Designing an antibody Fv against a bacterial citrate lyase acyl carrier protein

The chemical problem at this site is a mixed surface. Its strands and neighbouring loops put acidic side chains among lysines and hydrophobic residues, so a binder has to accommodate both signs of charge while covering nonpolar atoms. The target is the acyl carrier protein of bacterial citrate lyase, possibly a single domain of it. Every structure and binding effect here is computed, and none has been measured.

Target sequence: MVGFIMIGIAGNEKSDDVLVKVQLDKVEGITIDIKSKIKKIFGRHMEIAVREALSELNVENAKVEVEDFGALDFVIKARIKTAVKRARGE

Starting Fv: VH: EVQLVESGGGVVQPGRSLRLSCAASGFIFSIYYMHWVRQAPGRGLEWVAVIRFGGNRKHYVDSVKGRFTISRDNSKNTLYLQMNSLRAEDTAVYFCASSEFLFSGYLDYWGQGTLVTVSS VL: DIQMTQSPSSLSASVGDRVTITCRASQSISNYLNWYQQKPGKAPNLLIFAASKLQSGVPSRFSGSGSGTEFTLTISSLQPEDFAAYYCLQNYGYKHTFGQGTRLEIK

Predicted structure:
Amino acid sequence: MVGFIMIGIAGNEKSDDVLVKVQLDKVEGITIDIKSKIKKIFGRHMEIAVREALSELNVENAKVEVEDFGALDFVIKARIKTAVKRARGE
Amino acid sequence: EVQLVESGGGVVQPGRSLRLSCAASGFIFSIYYMHWVRQAPGRGLEWVAVIRFGGNRKHYVDSVKGRFTISRDNSKNTLYLQMNSLRAEDTAVYFCASSEFLFSGYLDYWGQGTLVTVSS
Amino acid sequence: DIQMTQSPSSLSASVGDRVTITCRASQSISNYLNWYQQKPGKAPNLLIFAASKLQSGVPSRFSGSGSGTEFTLTISSLQPEDFAAYYCLQNYGYKHTFGQGTRLEIK
């Protein structure tokens, strides 16, 4: 029997947006990987935005891949929340 | 069980075309990055191409740009490689491979490969 | 493009030996580096991901280290089944690059 995989994808590669992929099952703790042209300067702020979005939805275990195309923190949070809801089948 | 099965290899003359297929089963194909990796006889591995799960972003090794096209049909769980203007240096076993994540992942599922021989 | 330089290209060793294989990247790739083992006629198998994380089911004699531009795969005590080819793969972005490989042969 194939197990159920809880994965959600949100966003796109357009300017000022972000593409996110979140896996909720078969993971321990929170792992966040961010690729951004501005990661050296704003990487910590982007990671905080991701962690805040996960916390607001009571996510304690997730693997998150973020590809940034110039998104502001609120866009990042919105896309993460959408991806989590999609991973949960909501 | 996860399976990736390549087909479409064969012997062709330089300048001709071939289309490779990779049939996938046992996982949710539509959310995976799919890759082609090749290995010339007695040589090392060479990454060839990747396509994003939606099919809208593709990247290639420079030596095949303009000649090879990666594509996918998520409704058929199938990955393709259209190889045009084939050259002797394209002779290799071609593997399809999948990755759930791009830079935070790895190539986790692999096929057994299909041999392409480009020979006069 | 990111080039990966792998050394040595071949290595002869005896069962029980400690062996070390190195990959250098032409630019920083953080920890976006994986190690694969390939036996003749087979597809590669993942050993190490994210530079140092051991894949499930891989024996603990395998370990990986490094970040940035220099990475090392170590086999602490070589076993008969470890005679194979080894490749590093950088996955820093969409384009991936393998090292040229290391053939590990029995002495």

Numbering is sequential along each chain, with no antibody scheme applied. Each trial is compared with the parent sequence, meaning the best design so far. The starting Fv has no reliably modelled placement on the target.

The first trial combines heavy-chain Arg52Lys in CDR-H2 with light-chain Tyr32Arg in CDR-L1. Neither original residue has contacts that can be trusted. If these mutations are made, the Fv is predicted to bind worse. Its placement stays uncertain, so there is no structural explanation, and the pair is dropped.

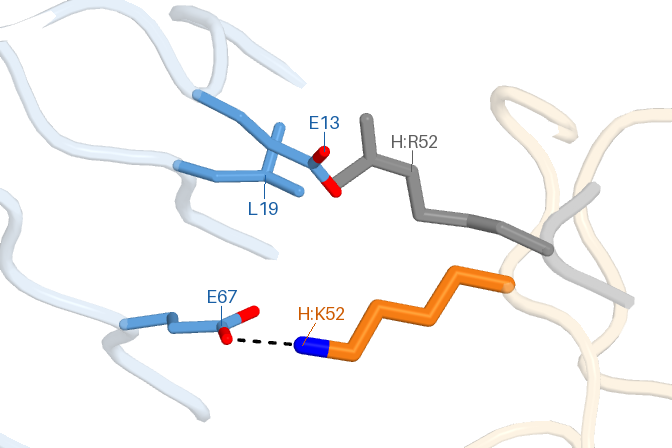
Heavy-chain Arg52Lys with target Glu13, Leu19 and Glu67; close-ups show the old side chain in gray, the new one in orange and target residues in blue. These views use one predicted model apiece and draw its polar contacts as dashes; the text follows the consensus of the predictions, so the two can differ.

Next comes heavy-chain Phe53Val/Leu102Met, in CDR-H2 and CDR-H3, again at positions with no established partners. In this variant, predicted recognition of the target is poorer than in the parent sequence. Trading an aromatic ring for a small branched group and leucine for a more flexible chain still yields no settled complex, and neither change can be singled out.

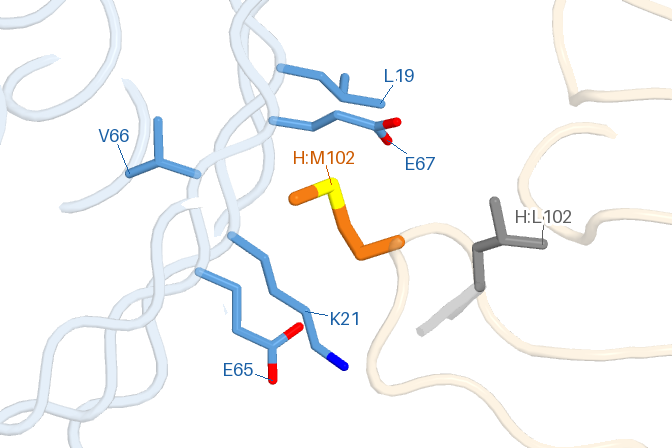
Heavy-chain Leu102Met, with the old binder laid onto the new pose, near target Leu19, Lys21 and Glu65 to Glu67.

Heavy-chain Arg52His/Gly54Tyr alters two CDR-H2 residues whose contacts are likewise undefined. The computed effect on target engagement is an improvement, and the pair enters the parent sequence. A credible binding position now emerges, with His52 lightly contacting target Glu13 and Glu67, and Tyr54 grazing target Ile9, Gly11 and Leu19. A compact polar ring by the acids and an aromatic ring by the hydrophobic patch plausibly help seat the loop, though the credit is shared.

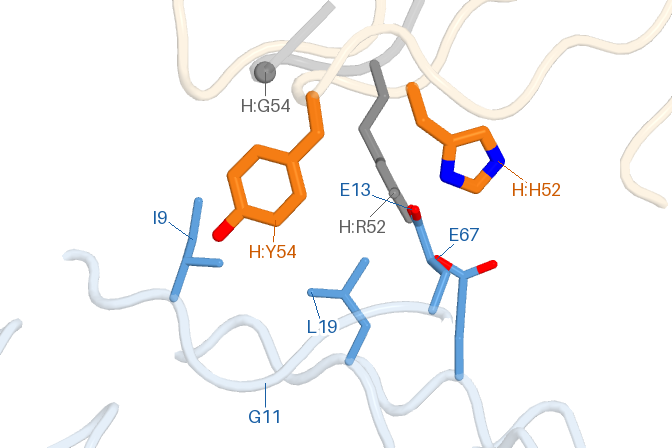
Heavy-chain Arg52His/Gly54Tyr with target Ile9, Gly11, Glu13, Leu19 and Glu67.

Heavy-chain His52Lys replaces the ring that brushes target Glu13 and Glu67. Should it be adopted, the target is expected to be held more weakly. The placement becomes unreliable again, so His52 stays. A positive charge might seem ideal beside glutamates, but neither lysine nor the original arginine has given a defined complex, suggesting that shape matters more here.

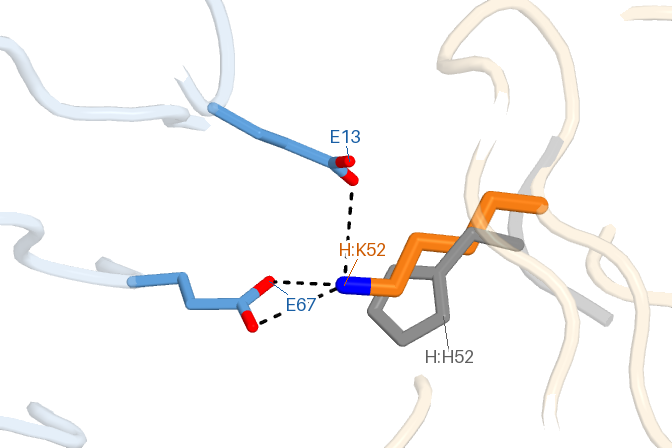
Heavy-chain His52Lys with target Glu13 and Glu67.

Heavy-chain Phe101Tyr/Ser104Tyr moves to CDR-H3. Phe101 lies against target Lys21, Gln23, Lys63 and Glu65, while Ser104 touches target Asp33 and hydrogen-bonds with Lys63 and Glu65. Following these mutations, the Fv is predicted to bind far less tightly. No dependable complex remains. The added bulk may crowd a loop already close to the strands, but either tyrosine could be responsible.

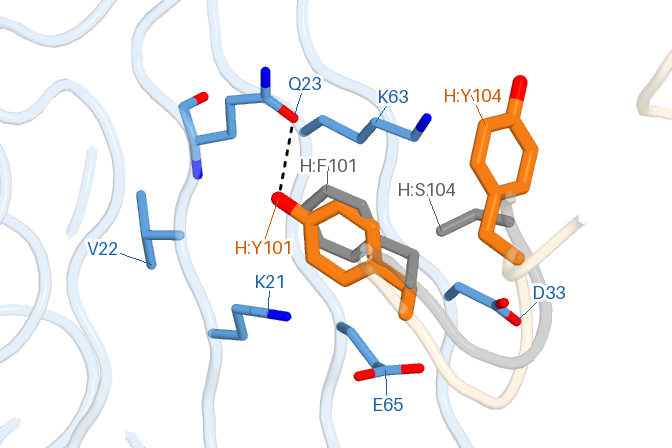
Heavy-chain Phe101Tyr/Ser104Tyr with target Lys21, Gln23, Asp33, Lys63 and Glu65.

Heavy-chain Phe103Gly removes a ring resting on target Lys35 and Glu65, at a position whose backbone also hydrogen-bonds to Glu65. If this mutation is made, the Fv is predicted to bind far better, and it is carried forward. The Gly103 backbone bonds to target Asp33 instead, and heavy-chain Ser104 gives up its contacts with Asp33 and Glu65. Elsewhere on the heavy chain, Tyr33 gains packing against target Glu65, His52 a hydrogen bond to Glu67, and Phe53 contact with Lys21. Losing the ring probably lets CDR-H3 settle differently and the other loops approach.

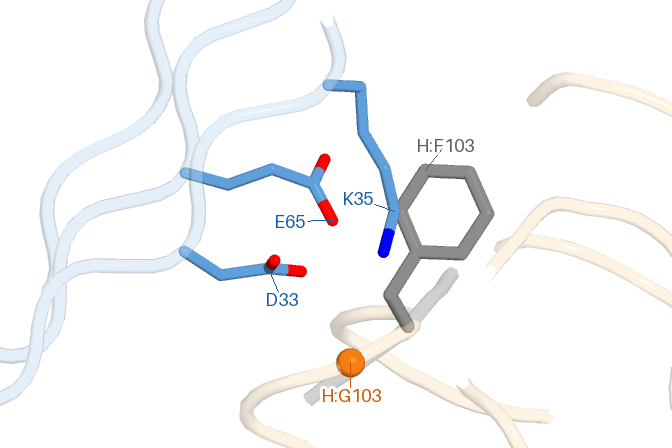
Heavy-chain Phe103Gly with target Asp33, Lys35 and Glu65.

Heavy-chain Gly26Phe/Gly103Gln adds side chains to a CDR-H1 glycine with no lasting target contact and to the glycine bonded to target Asp33. In this variant, modelled recognition is poorer than in the parent sequence. Phe26 finds no steady partner. Gln103 leans on Asp33 without the backbone bond, and heavy-chain Ser104 gains a hydrogen bond to that acid. However, bonds from heavy-chain Tyr33 to target Glu67 and from light-chain Tyr92 to target Lys35 disappear. This fits a preference for glycine at 103, although the mutation is not isolated.

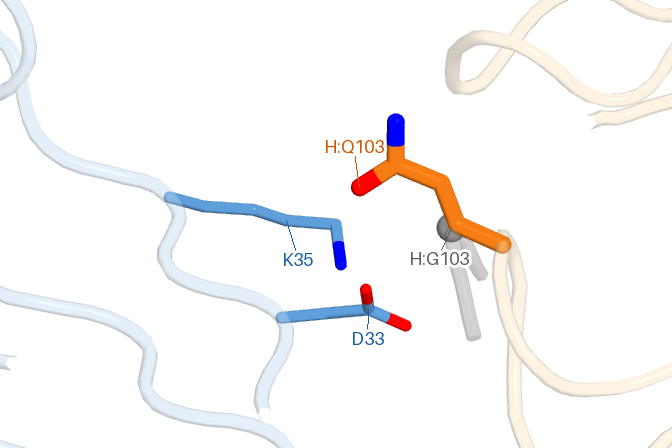
Heavy-chain Gly103Gln with target Asp33 and Lys35.

The next trial pairs heavy-chain Glu100Trp with light-chain Tyr32Arg. Glu100 touches target Ile7 and makes a backbone hydrogen bond to Lys21, while Tyr32 contacts and hydrogen-bonds to target Asp33. Predicted engagement improves over the parent sequence, and both are kept. Trp100 retains the backbone bond, spreads across target Lys21, Gln23, Lys63, Val64 and Glu65, and hydrogen-bonds to Gln23. Arg32 forms a salt bridge with Asp33, though it sits near the like charge of target Lys35.

Heavy-chain Phe101 also shifts from target Lys21 toward Thr31 and Asp33, while heavy-chain Ile31 and Phe53 leave target Ile9. The broad indole likely suits the hydrocarbon stems of these long polar side chains, but the gain cannot be divided between the mutations. Tyr32Arg was also part of the first, rejected pair, so that result was no verdict on it alone.

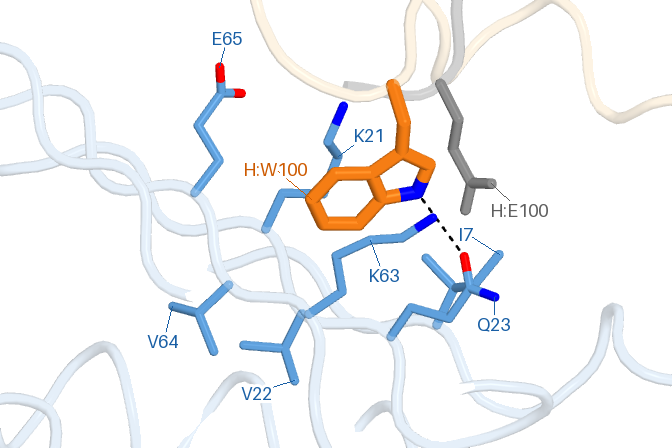
Heavy-chain Glu100Trp with target Ile7, Lys21, Gln23, Lys63, Val64 and Glu65.

Heavy-chain Tyr106Phe and light-chain Tyr92Thr follow. Tyr106 in CDR-H3 has no persistent partner, and Tyr92 in CDR-L3 only skims target Lys35. Should both be adopted, the target is expected to be held about equally tightly. Phe106 stays clear and Thr92 still skims Lys35, although heavy-chain Trp100 loses its packing against target Glu65. Both positions appear peripheral, and the parent sequence stands.

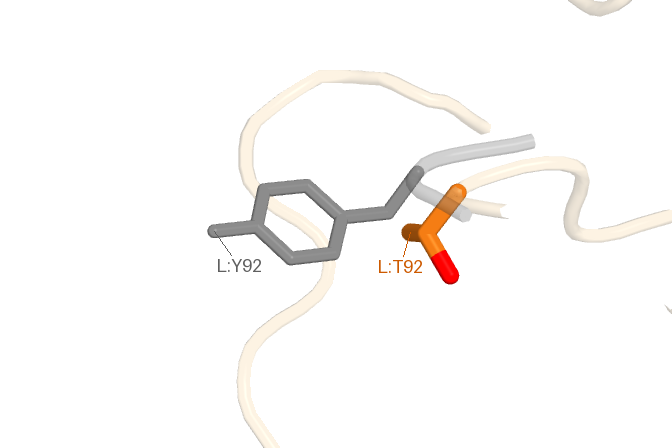
Light-chain Tyr92Thr, with no target residue close enough to draw.

Heavy-chain Gly26Ile revisits the CDR-H1 glycine that makes no regular contact with the target. Following this mutation, the Fv is predicted to bind about as tightly as the parent sequence, which is retained. Isoleucine makes no lasting contact either. Its tolerance hints that Gly103Gln caused the earlier decline, though isoleucine is an imperfect stand-in for phenylalanine.

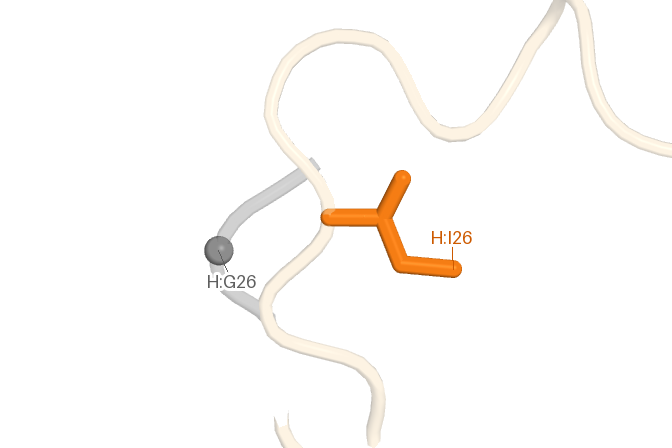
Heavy-chain Gly26Ile, with no target residue near enough to show.

Now consider heavy-chain Arg57Phe/Phe101Ser. Arg57 in CDR-H2 forms salt bridges with target Glu13 and Glu67 and rests against Glu13 and Phe69, while Phe101 covers target Thr31, Asp33, Lys63 and Glu65. If these mutations are made, the Fv is predicted to bind far worse. Phe57 merely grazes Glu67. Ser101 hydrogen-bonds to Asp33 and touches Glu65 but covers less surface, and heavy-chain Tyr33 loses its bond to Glu67. Lost charge pairing and lost packing could each contribute.

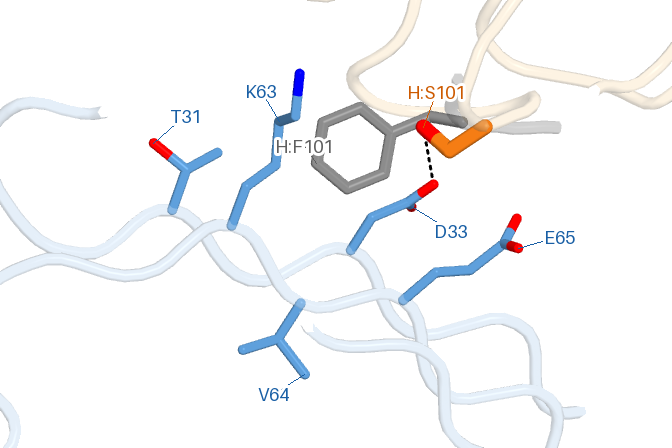
Heavy-chain Phe101Ser with target Thr31, Asp33, Lys63, Val64 and Glu65.

Heavy-chain Leu102Arg changes a residue that hydrogen-bonds to target Glu65 through its backbone. In this variant, computed recognition is far poorer than in the parent sequence. The Fv can no longer be placed with confidence, so contacts do not explain the loss. Possibly a long, charged side chain cannot fit while that backbone stays close to the target, despite the nearby acids.

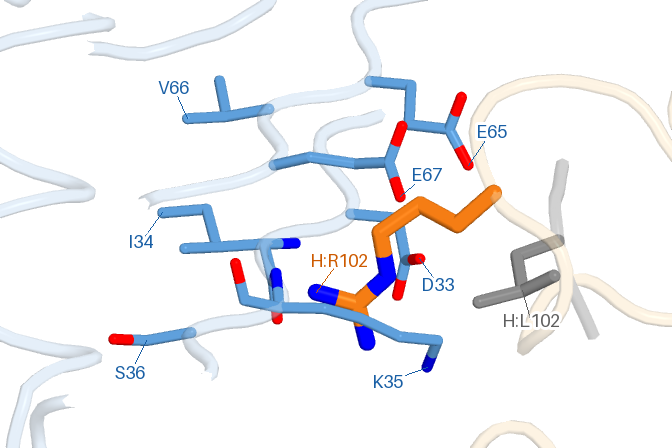
Heavy-chain Leu102Arg, laid onto the earlier design's pose, near target Asp33, Lys35, Glu65 and Glu67.

Heavy-chain Tyr33Trp/Leu102Phe enlarges that same leucine along with a CDR-H1 tyrosine, which lies against target Glu65 and hydrogen-bonds to Glu65 and Glu67. Modelled engagement is greatly reduced relative to the parent sequence. Trp33 keeps only the bond to Glu65. Phe102 retains the backbone bond and reaches target Asp33, Lys35, Glu65, Val66 and Glu67, while heavy-chain Arg57 loses its packing against target Glu13. Wider contact at 102 does not rescue the pair, perhaps because the larger rings disturb the polar network around the glutamates.

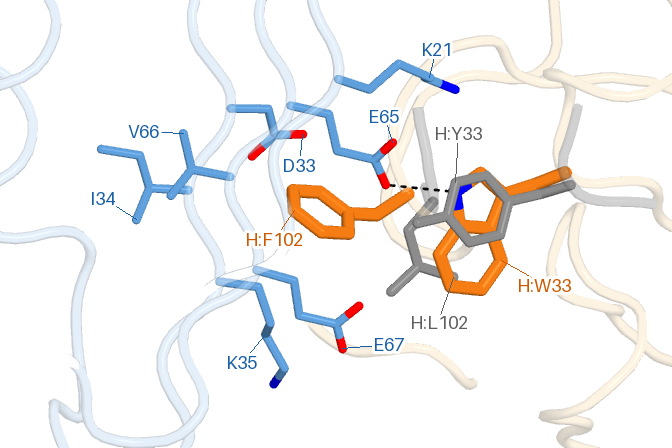
Heavy-chain Tyr33Trp/Leu102Phe with target Lys21, Asp33, Lys35, Glu65 and Glu67.

Heavy-chain Phe53Ile/Trp100Gln replaces the phenyl ring on target Lys21 and the indole spanning target Lys21, Gln23 and Lys63 to Glu65. Should these be adopted, the target is expected to be held far more weakly. The complex becomes ill-defined. Loss of flat aromatic surface around Lys21 is a reasonable inference, without showing which ring matters more.

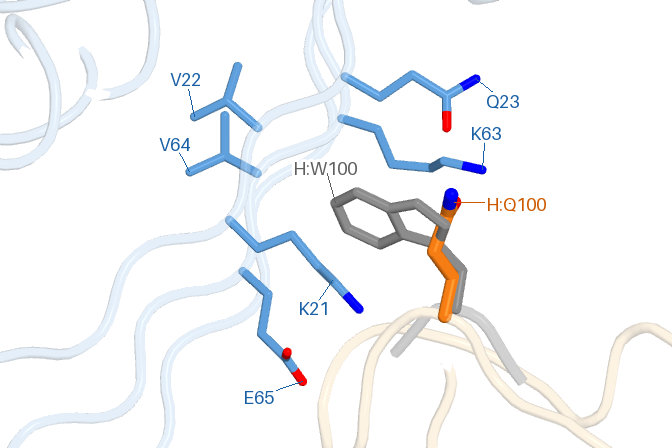
Heavy-chain Trp100Gln, laid onto the earlier design's pose, with target Lys21, Gln23 and Lys63 to Glu65.

Heavy-chain Trp100Ser changes only the tryptophan, with its broad packing and its hydrogen bonds to target Lys21 and Gln23. Following this mutation, the Fv is predicted to bind far less tightly. Again no trustworthy placement remains. Serine could in principle make the same backbone bond, so the indole itself probably matters, consistent with the poorer designs carrying glutamate or glutamine here.

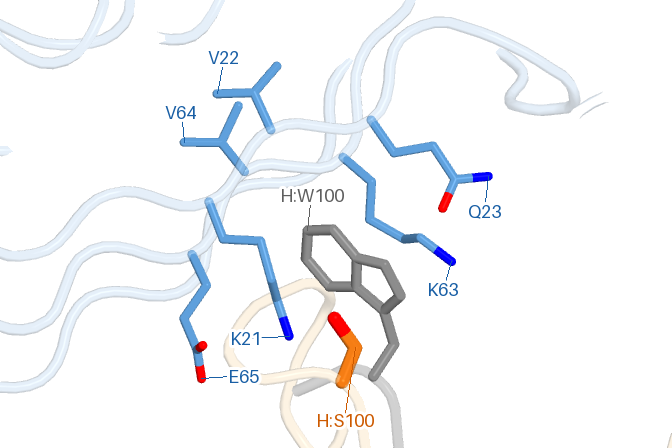
Heavy-chain Trp100Ser, laid onto the earlier design's pose, with target Lys21, Gln23 and Lys63 to Glu65.

Heavy-chain Arg57Phe, by itself, replaces the arginine that bridges target Glu13 and Glu67 and touches Phe69. If this mutation is made, the Fv is predicted to bind far worse. Phe57 has no steady partner. Heavy-chain Phe53 picks up target Leu19, but Trp100 loses its packing against target Glu65. The missing salt bridges are the likely cause. Since this mutation alone is so costly, the earlier pair says little about Phe101Ser.

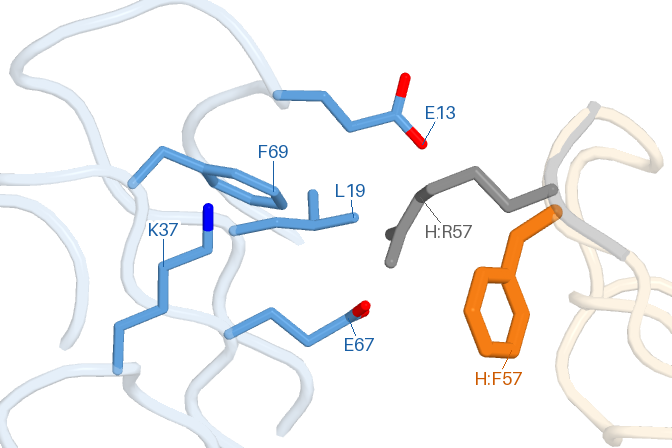
Heavy-chain Arg57Phe with target Glu13, Leu19, Lys37, Glu67 and Phe69.

Light-chain Gly93Glu places an acid at a CDR-L3 position that just brushes target Lys35. In this variant, predicted recognition is about equal to that of the parent sequence, which is kept. Glu93 forms no lasting contact, so the salt bridge one might expect with Lys35 does not appear.

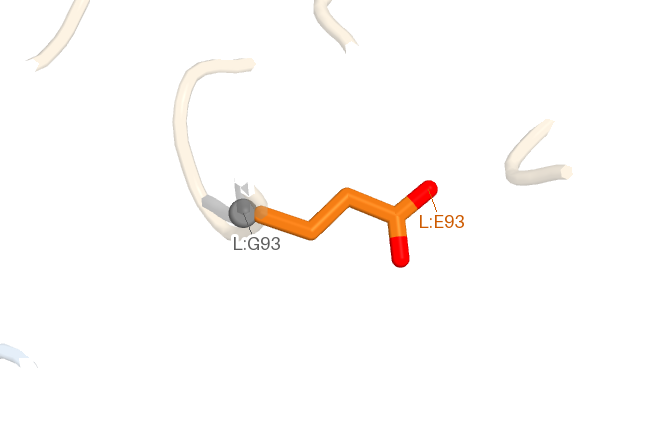
Light-chain Gly93Glu, with no target residue within drawing range.

The best design overall carries heavy-chain Arg52His/Gly54Tyr/Glu100Trp/Phe103Gly and light-chain Tyr32Arg. It is predicted to bind far better than the starting Fv, through a confidently modelled interface.

Final Fv: VH: EVQLVESGGGVVQPGRSLRLSCAASGFIFSIYYMHWVRQAPGRGLEWVAVIHFYGNRKHYVDSVKGRFTISRDNSKNTLYLQMNSLRAEDTAVYFCASSWFLGSGYLDYWGQGTLVTVSS VL: DIQMTQSPSSLSASVGDRVTITCRASQSISNRLNWYQQKPGKAPNLLIFAASKLQSGVPSRFSGSGSGTEFTLTISSLQPEDFAAYYCLQNYGYKHTFGQGTRLEIK

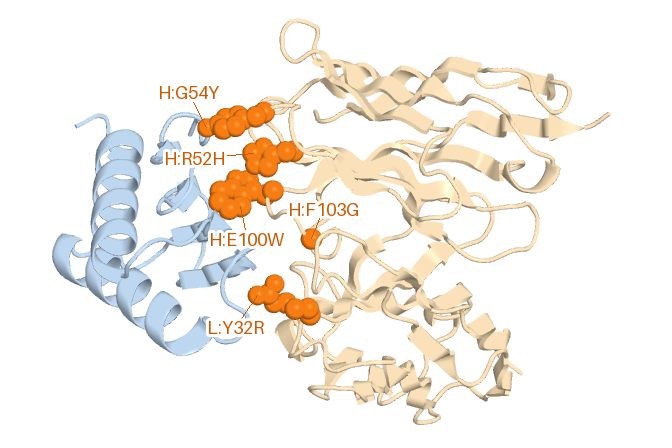
The whole final complex, with the target in pale blue, the binder in pale orange and side chains that differ from the start as orange spheres.

For this target, the predictions favor aromatic cover over the strands and well-placed polar partners for the acids. The clearest preferences are on the heavy chain: a broad indole at 100 across target Lys21, Gln23 and Lys63 to Glu65, arginine at 57 between Glu13 and Glu67, glycine at 103, and histidine rather than lysine at 52, bonding to Glu67.

Supporting heavy-chain contacts, less cleanly tested, come from Tyr33 and the Leu102 backbone at target Glu65, Phe53 at Lys21, Tyr54 at Glu13 and Leu19, and Phe101 around Thr31 and Asp33. Heavy-chain Ile31 and Asn56, never varied, reach target Ile7 and Glu13 respectively. Light-chain Arg32 pairs with target Asp33.

The predictions argue against shrinking heavy-chain Trp100, removing the charge at 57, putting bulk at 103, or adding positive charge at 52 or 102 simply because acids are close. The substitutions tried at heavy-chain 106 and light-chain 92 and 93, like isoleucine at heavy-chain 26, offer no predicted gain.